Target, a regulator of ribonuclease activity B domain-containing protein from Planctomycetota: MQFPSDENGDVLRSMFESGMDLTAAYDIDFEHIFPDLQSAERMCERTAPLGHHPELRELNEPDYTRQGFYYEVRVCVRIVPTHADITRLEQELGHLAESCGGQADGWGVLQD

Starting nanobody, numbered sequentially along the chain: EVQLVESGGGLVQAGGSLRLSCVASGITISNKVFAWYRQPPGNERDWVATIGRRDTNEADSVKGRFTVSRDNAKNTLYLQMNSLEPEDTATYYCWDRYSSIWGQGTLVTVSS

In silico complex, binder last:
């Protein structure tokens, strides 16, 4: 299985090499960080019509709060994690987060 | 299950260097935020450094002396500690923000 030579390709290669079946669907969590509650709430409002499940929480970690980020919106999407679909969703949700005053903070999945 | 295992601690003379490792298992995502914390004897855990998707952040007390890095192929996080001082004596913990799992810790003792 070939993976593009970018950050998402490297992550997917790592998942494949660890034994994950990348042809199966997983709950993929796309994370976004925001400076205030209102910005995070706008992200949730704009994400719900897309059929995704946003979860908002307060950030208390010093590395985030020192940088001015106090809220996180985690958007969970059940998909087969192809490079094309992961990258498209990351970009679409990231642009949405930027329009709300925040930014993308990576994505993840638990093995099990 | 998710596990983080730190290693590389030990006794070192002031001015010396040490590299800590944190090996992650049960989580296959390298595109997530990992952090190092330390707990000096008789004190609370203090944030040391964070490695995110593309950048790192270090506490002011260690900036310029400690460097955090990762090796995605080995699912391993590193903390390179240079110019060590007795005040750096602590148990060092690896923490994964996504899963909220802590490692068991590795003791670093810096002698004068």
């Amino acid at each position: 299985m070939q993976f593009p030579s970018d950050e998402n390709g490297d992550v997917l290669r790592s998942m494949f090499e660890s034994g994950m079946d990348l042809t199966a669907a997983y709950d993929i969590d796309f994370e976004h960080i925001f400076p205030d509650l209102q910005s995070a709430e706008r992200m949730c409002e704009r994400t719900a019509p897309l059929g995704h499940h946003p979860e908002l929480r307060e950030l208390n970690e010093p590395d985030y709060t020192r940088q001015g980020f106090y809220y996180e919106v985690r958007v969970c999407v059940r998909i087969v994690p192809t490079h094309a679909d992961i990258t498209r969703l990351e970009q679409e949700l990231g642009h949405l987060a930027e329009s709300c005053g925040g930014q993308a903070d990576g994505w993840g999945v638990l093995q099990d | 299950e998710v596990q983080l295992v730190e290693s590389g601690g030990g006794l070192v003379q002031a001015g010396g260097s040490l590299r800590l490792s944190c090996v992650a298992s049960g989580i296959t995502i390298s595109n997530k935020v990992f952090a190092w914390y330390r707990q000096p004897p008789g004190n609370e855990r203090d944030w040391v450094a964070t490695i995110g998707r593309r950048d790192t952040n270090e506490a002011d007390s260690v900036k310029g002396r400690f460097t955090v890095s990762r090796d995605n192929a080995k699912n391993t996080l590193y903390l390179q500690m240079n110019s060590l001082e007795p005040e750096d004596t602590a148990t060092y913990y690896c923490w994964d923000r996504y899963s909220s799992i802590w490692g068991q810790g590795t003791l670093v003792t810096v002698s004068s």

All structures and binding outcomes here came from computation rather than experiment.

## Mutant 1

With the starting nanobody as the reference (the best design so far), S30R+R54N+S99N lowered predicted affinity. Binder R54, in CDR2, had formed a salt bridge with target E7, which neutral asparagine cannot reproduce. S30 and S99 had only grazed target V11 and L110. The mutant could not be placed reliably on the target, so the cause remained open, and the reference stayed.

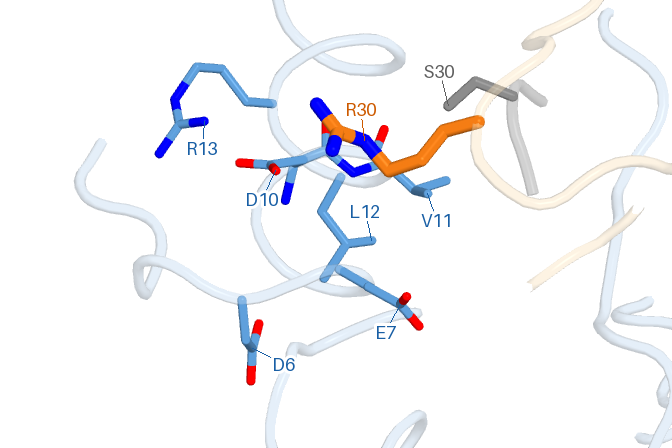
S30R, overlaid on the reference pose near target E7, D10 and V11, with the old side chain gray, the new one orange and target residues blue. Here and below, any dashes link polar atoms that lie close in one sampled model; some don't hold up in repeat predictions, and the text doesn't count them.

## Mutant 2

The binder was changed by N31L+Y98R, and a large impairment of predicted binding followed. In CDR1, N31 had rested against target V11. In CDR3, Y98 had hydrogen-bonded to target D29 and packed against it and R74, G108, V109 and L110. No dependable complex emerged, but arginine plausibly fitted poorly, lacking a flat ring and bringing positive charge toward target R74.

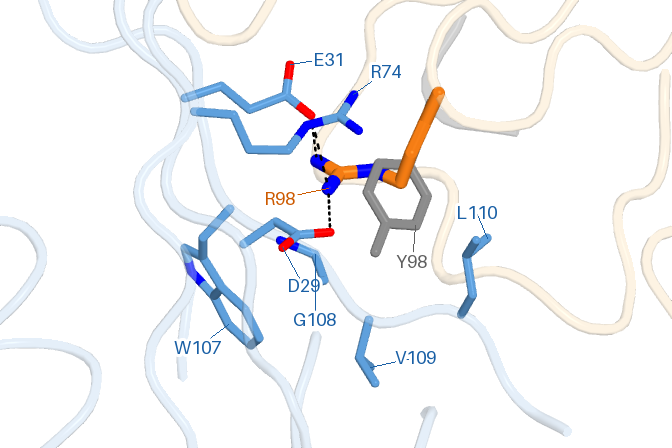
Y98R with target D29, R74, V109 and L110.

## Mutant 3

K32F+R54S+Y98S appeared detrimental to predicted binding. Binder K32, in CDR1, had lain against target G108. The two serines removed the charge that paired with target E7 and most of the bulk at binder position 98. With the binding mode unresolved, the three effects could not be separated.

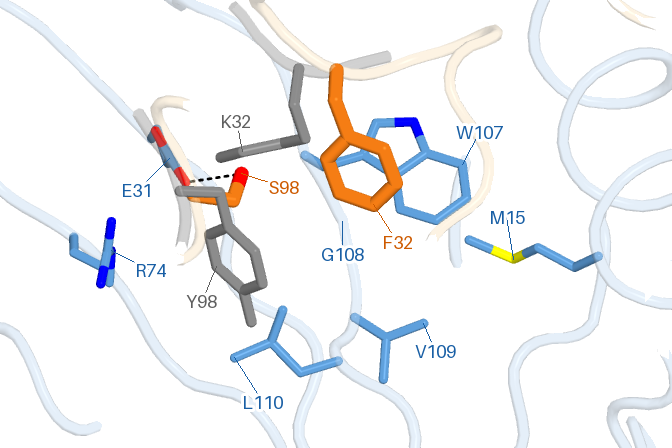
Y98S and K32F with target E31, R74, W107 and G108.

## Mutant 4

Relative to the reference, G26T+N31K+Y98S sharply lowered predicted affinity. Binder G26 had only brushed target Q111, while N31K put a charge where the binder had met nonpolar target V11. No reliable pose was found. Loss of the Y98 ring was again a likely contributor.

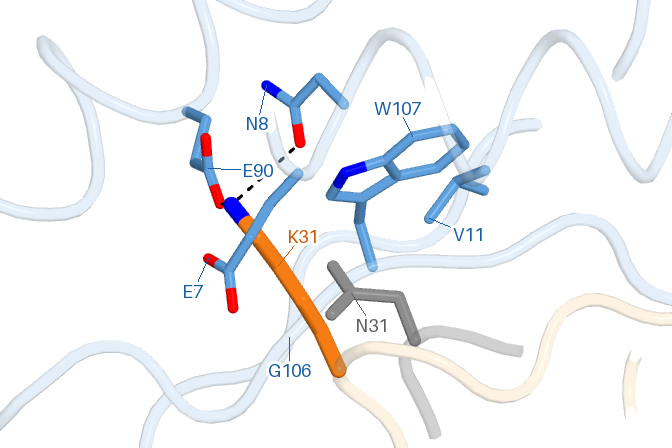
N31K with target E7, N8, V11 and W107.

## Mutant 5

The mutations T28Q+N57Q+Y98S were followed by impaired binding in the prediction. Binder T28 had packed against target M15, and binder N57 had lightly touched target Q67. The glutamines' placement was uncertain, as was the whole complex. Serine at 98 kept a hydroxyl, but was probably too short to stand in for tyrosine.

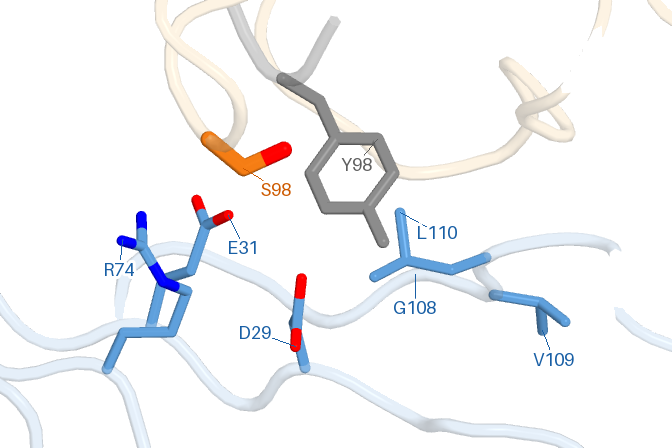
Y98S with target D29, R74, G108 and L110.

## Mutant 6

N31I+R54M+R97V looked strongly detrimental to modelled binding. Binder R97, in CDR3, had formed salt bridges with target E31, E61 and E72 and leaned on Y64, despite the like charge of target R57 nearby. Valine offers that acidic cluster neither charge nor reach, a plausible cause. However, the binder's contacts with target V11 and E7 were also altered, and no trustworthy pose resulted.

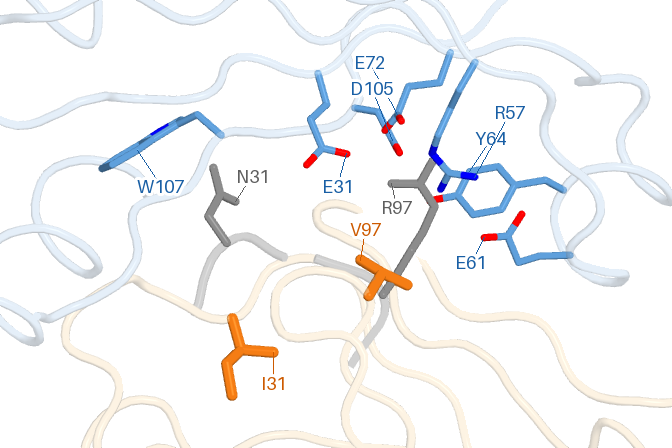
R97V and N31I, overlaid on the reference pose, with target E31, E61, E72 and W107.

## Mutant 7

Against the reference, N31L+K32F+G52S raised predicted affinity. Where binder K32 had met only target G108, F32 packed against V11, G106 and W107. L31 held no persistent contact, and S52, in CDR2, just reached target D105, where glycine had made no lasting contact. Elsewhere, binder I27 gained packing with target Q111, and framework R70 a salt bridge with target E7.

An aromatic ring probably suited this largely nonpolar patch better than lysine, although no mutation was tested alone. All three were carried forward as the new reference.

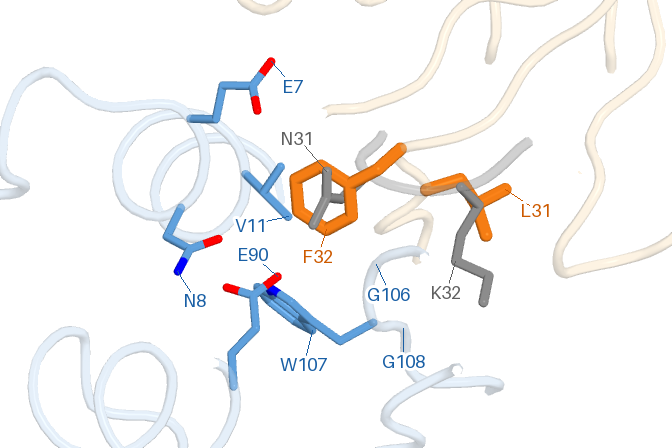
K32F and N31L with target V11, G106, W107 and G108.

## Mutant 8

The new reference was changed by S52H+R97V+Y98M, with severe impairment of predicted binding. Histidine added bulk near target D105. Binder R97 had been pairing with target E72 and packing on Y64, and methionine could not replace the hydrogen bond from binder Y98 to target D29. The complex was unresolved, but losing both CDR3 side chains was the likeliest explanation.

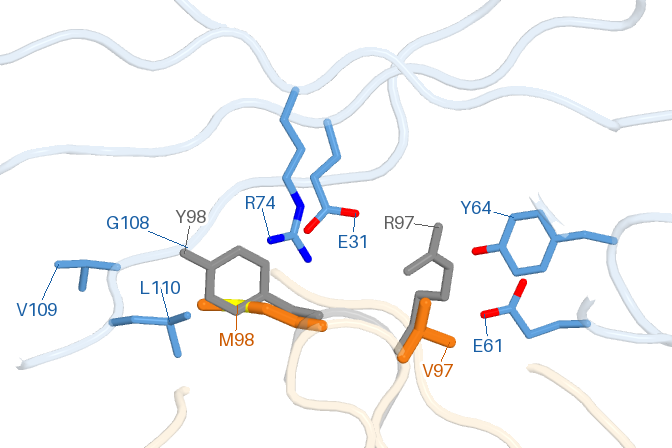
Y98M and R97V, overlaid on the reference pose, with target E31, Y64, R74 and L110.

## Mutant 9

I29T+S30F+T50I appeared harmful to predicted binding. Binder T29 lost isoleucine's light contact with target V11 and M15, while F30 packed on target E7 and V11. In CDR2, I50 still touched target D63 but lacked threonine's hydrogen bond to it.

The pose shifted. Binder G26 and T28 gained backbone hydrogen bonds to target Q111 and V109, and binder R97 packed on target E61. However, binder I27, F32 and W47 lost their packing on target Q111, V11 and D63, respectively. The new contacts apparently did not repay those lost.

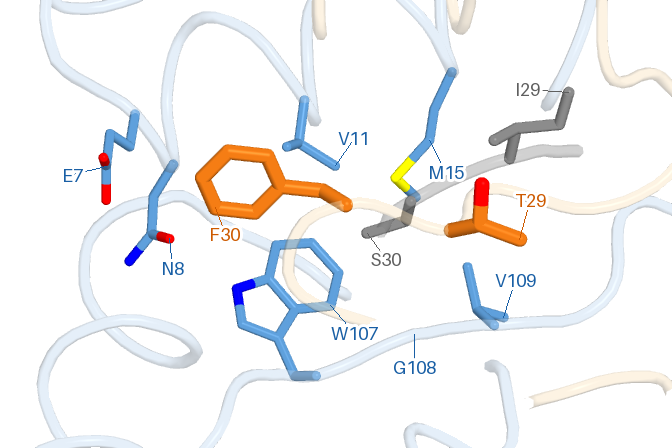
S30F and I29T with target E7, V11, M15 and W107.

## Mutant 10

Compared with the reference, T50Y+Y98N greatly lowered predicted affinity. A bulky ring replaced the small binder side chain that had hydrogen-bonded to target D63. Asparagine at 98 could still form hydrogen bonds, but probably could not span the target surface from D29 to L110. No reliable structure was available to check either idea.

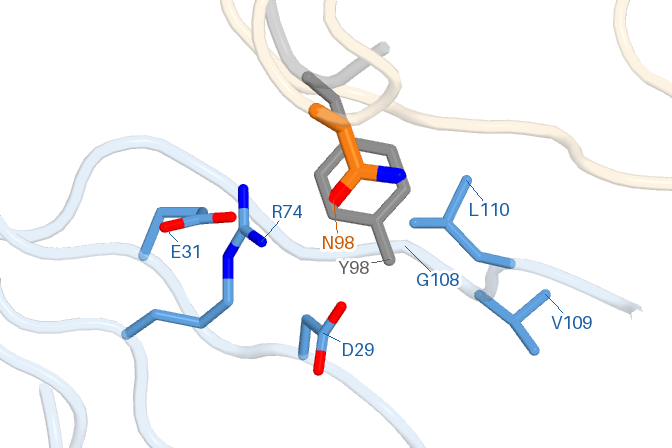
Y98N with target D29, R74, V109 and L110.

## Mutant 11

The binder received F32T+N57Y, and predicted binding was impaired. T32 merely grazed target G108, in place of phenylalanine's packing on V11, G106 and W107. Binder Y57 lost asparagine's hydrogen bond and packing with target Q67. The binder's I27 and R70 contacts also disappeared, although its G26 and L31 engaged target Q111 and W107. Both mutated sites gave up contacts, so either could have been responsible.

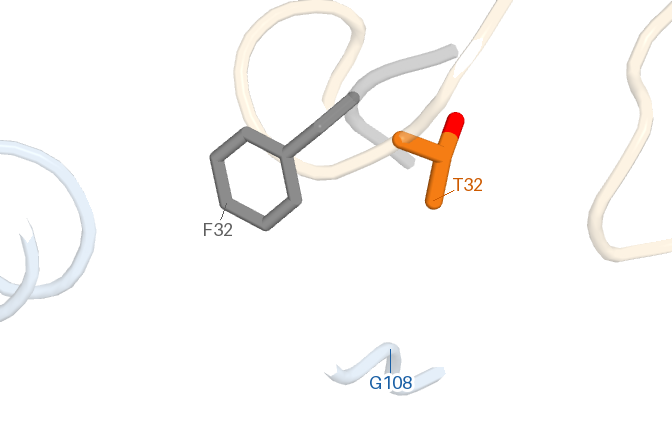
F32T beside target G108, with the reference binder overlaid on the mutant's pose.

## Mutant 12

F32Y+Y98S appeared highly detrimental to computed binding. The first mutation added a hydroxyl to the ring lying against target V11, G106 and W107, and the second removed the ring beside target D29. No credible pose was obtained. Because Y98S had already accompanied several declines, this said little about F32Y itself.

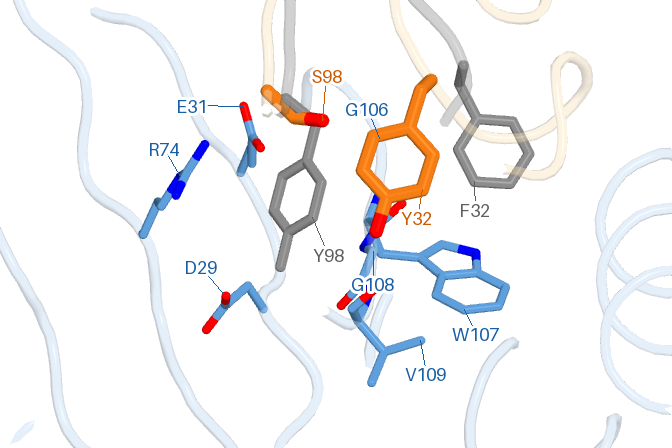
Y98S and F32Y, overlaid on the reference pose, with target D29, R74, G106 and W107.

## Mutant 13

With the reference as the baseline, S30W+R54F+R97N markedly lowered predicted affinity. Large rings replaced binder S30, which had skimmed target W107 and G108, and binder R54, which in this reference hydrogen-bonded to target Q103. Asparagine at 97, though polar, could not form the salt bridge to target E72. Crowding or lost charge might have been responsible, but the pose was too uncertain to tell.

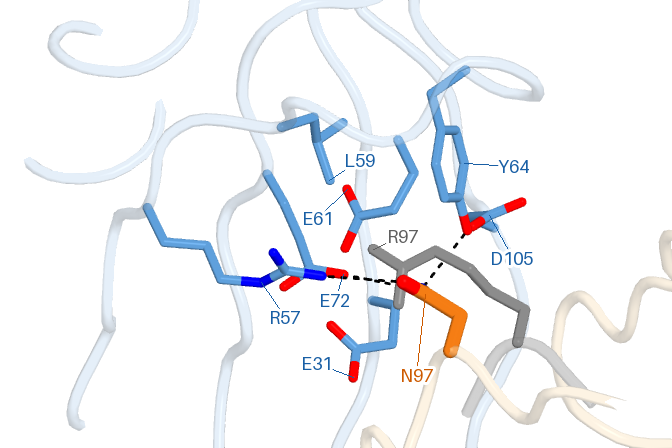
R97N with target E31, E61, Y64 and E72.

## Mutant 14

The change to F32K+R54Q brought a large impairment of modelled binding. The restored binder lysine made only slight contact with target G108, and binder Q54 lost arginine's hold on target Q103. Binder I27 also came off target Q111, and binder Y98 off target G108. This supported a role for the F32 ring, though Q54 may have shared the cost.

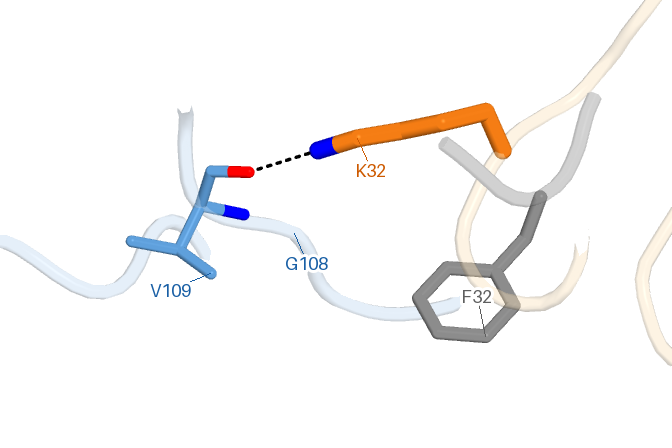
F32K beside target G108 and V109, with the reference binder overlaid on the mutant's pose.

## Mutant 15

F32N+R54S+D55L proved unfavorable for predicted binding. Binder N32 only brushed target G106 and W107, yet the other mutations added contacts. Binder S54 hydrogen-bonded to target Q103, D105 and the A104 backbone. Binder L55 packed on target I33, Y64, Q67 and F69, where aspartate had made no lasting contact. Binder L31 and S52 also engaged target W107 and D105. That the mutant still fell behind suggested that the F32 packing was hard to replace.

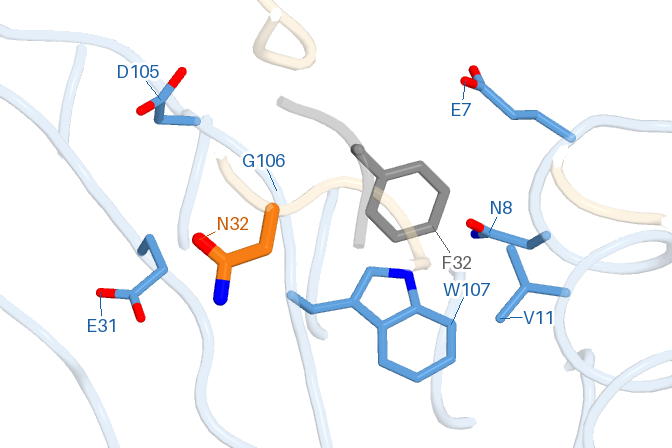
F32N with target V11, G106 and W107.

## Mutant 16

Next to the reference, I29V+N57T+Y98S steeply lowered predicted affinity. Valine shortened a binder side chain that had only just reached target V11 and M15, and threonine replaced the amide bonded to target Q67. As with every earlier replacement of binder Y98, the complex could not be modelled with confidence.

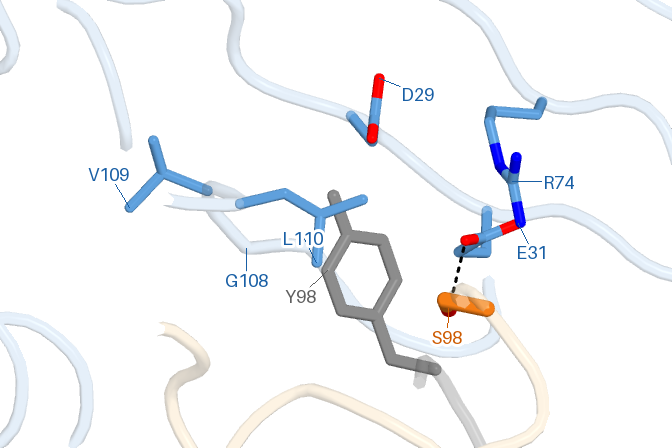
Y98S with target D29, E31, R74 and L110.

## Mutant 17

The binder was altered by S30L+R54T, and weaker predicted binding followed. L30 packed on target V11, whereas serine had skimmed W107 and G108. Binder T54 did not keep the contact with target Q103, and the binder's I27 and R70 lost their partners, target Q111 and E7. As in mutant 9, extra hydrophobic bulk at position 30 reached V11 but came with losses elsewhere.

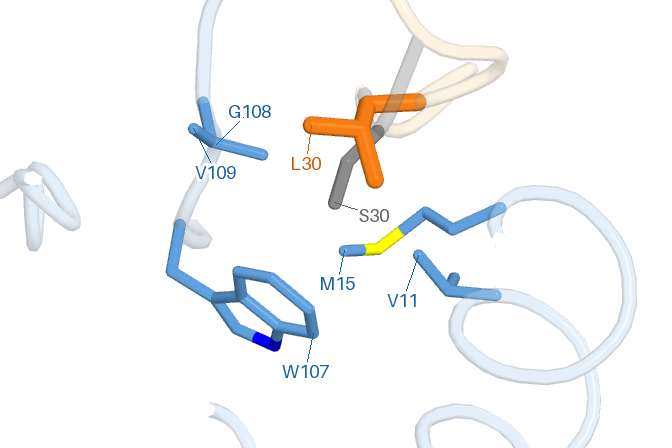
S30L with target V11, M15, W107 and G108.

## Mutant 18

F32Y+T50M appeared very damaging to predicted binding. Methionine lacked the hydroxyl through which binder T50 had bonded to target D63. Tyrosine's extra hydroxyl might have been hard to accommodate near target G106 and W107. Binder Y98 was intact this time, but the pose was still undetermined, and neither mutation could be singled out.

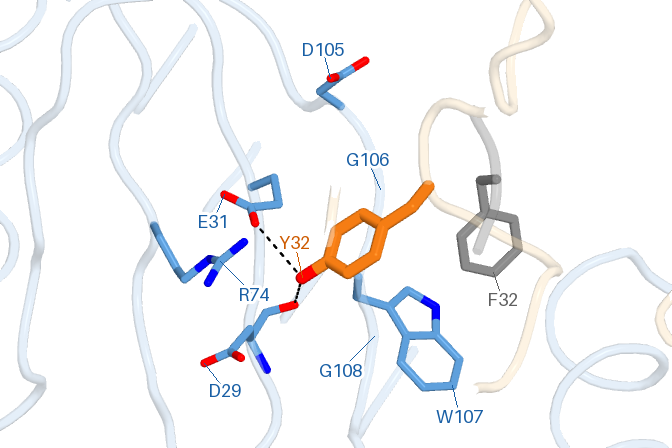
F32Y with target R74, G106, W107 and G108.

## Mutant 19

Relative to the reference, V33S+R54S greatly raised predicted affinity. In CDR1, binder V33 had only grazed target Y64 and D105, whereas S33 hydrogen-bonded to Y64. Binder S54 gave up the contact with target Q103. Binder L31 now packed on target E7 and N8 and formed a backbone hydrogen bond with W107. Binder F32, R70 and W95 lost contacts with target V11, E7 and E61, respectively.

The small, polar S33 may have let CDR1 settle against the target's strand. R54S had also appeared in two mutants that fell behind, and neither mutation was tested alone. Both were kept.

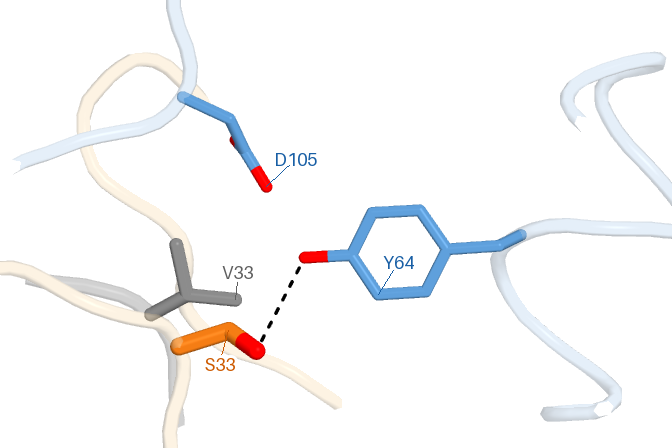
V33S with target Y64 and D105.

## What the predictions favored

Mutant 19 was the best design overall. It carried N31L+K32F+V33S+G52S+R54S, had a confidently modelled interface and was predicted to bind far better than the starting nanobody.

Final sequence: EVQLVESGGGLVQAGGSLRLSCVASGITISLFSFAWYRQPPGNERDWVATISRSDTNEADSVKGRFTVSRDNAKNTLYLQMNSLEPEDTATYYCWDRYSSIWGQGTLVTVSS

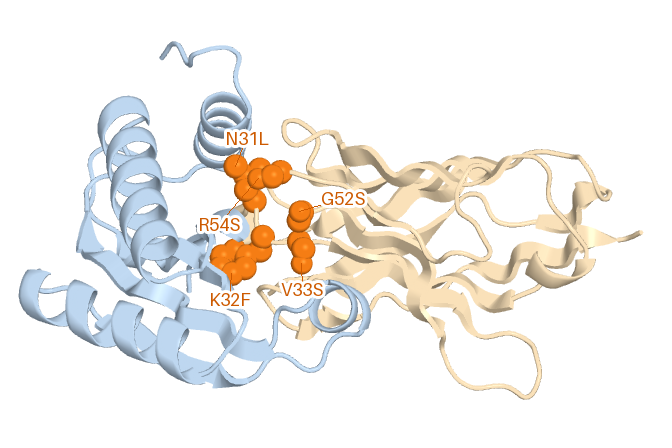
The final complex, with the target pale blue, the binder pale orange and side chains that differ from the start as orange spheres.

The predictions favored two CDR3 anchors: a long, positive R97 among target E31, E61 and E72, and Y98, with its ring against target R74 and G108 to L110 and a hydrogen bond to D29. Every mutant replacing either fell behind, though always alongside other mutations.

In CDR1, they favored phenylalanine at 32, finally packed against target D29, E31, R74 and G106 to G108, and a small hydrogen-bonding residue at 33 facing target Y64. Hydrophobic binder I27, I29 and L31 covered target M20, M15 and V11, while the backbones of I29 and L31 paired with target V109 and W107.

Around this core, binder R53 formed salt bridges with target E7 and E90, binder D60 paired with target R66, and binder W47 and T50 rested on target D63. Arginine at 54 was dispensable. On this evidence from combined mutations, the changes to avoid were replacing binder R97 or Y98, putting polar or charged side chains at 32, and adding bulk at 30 or 50.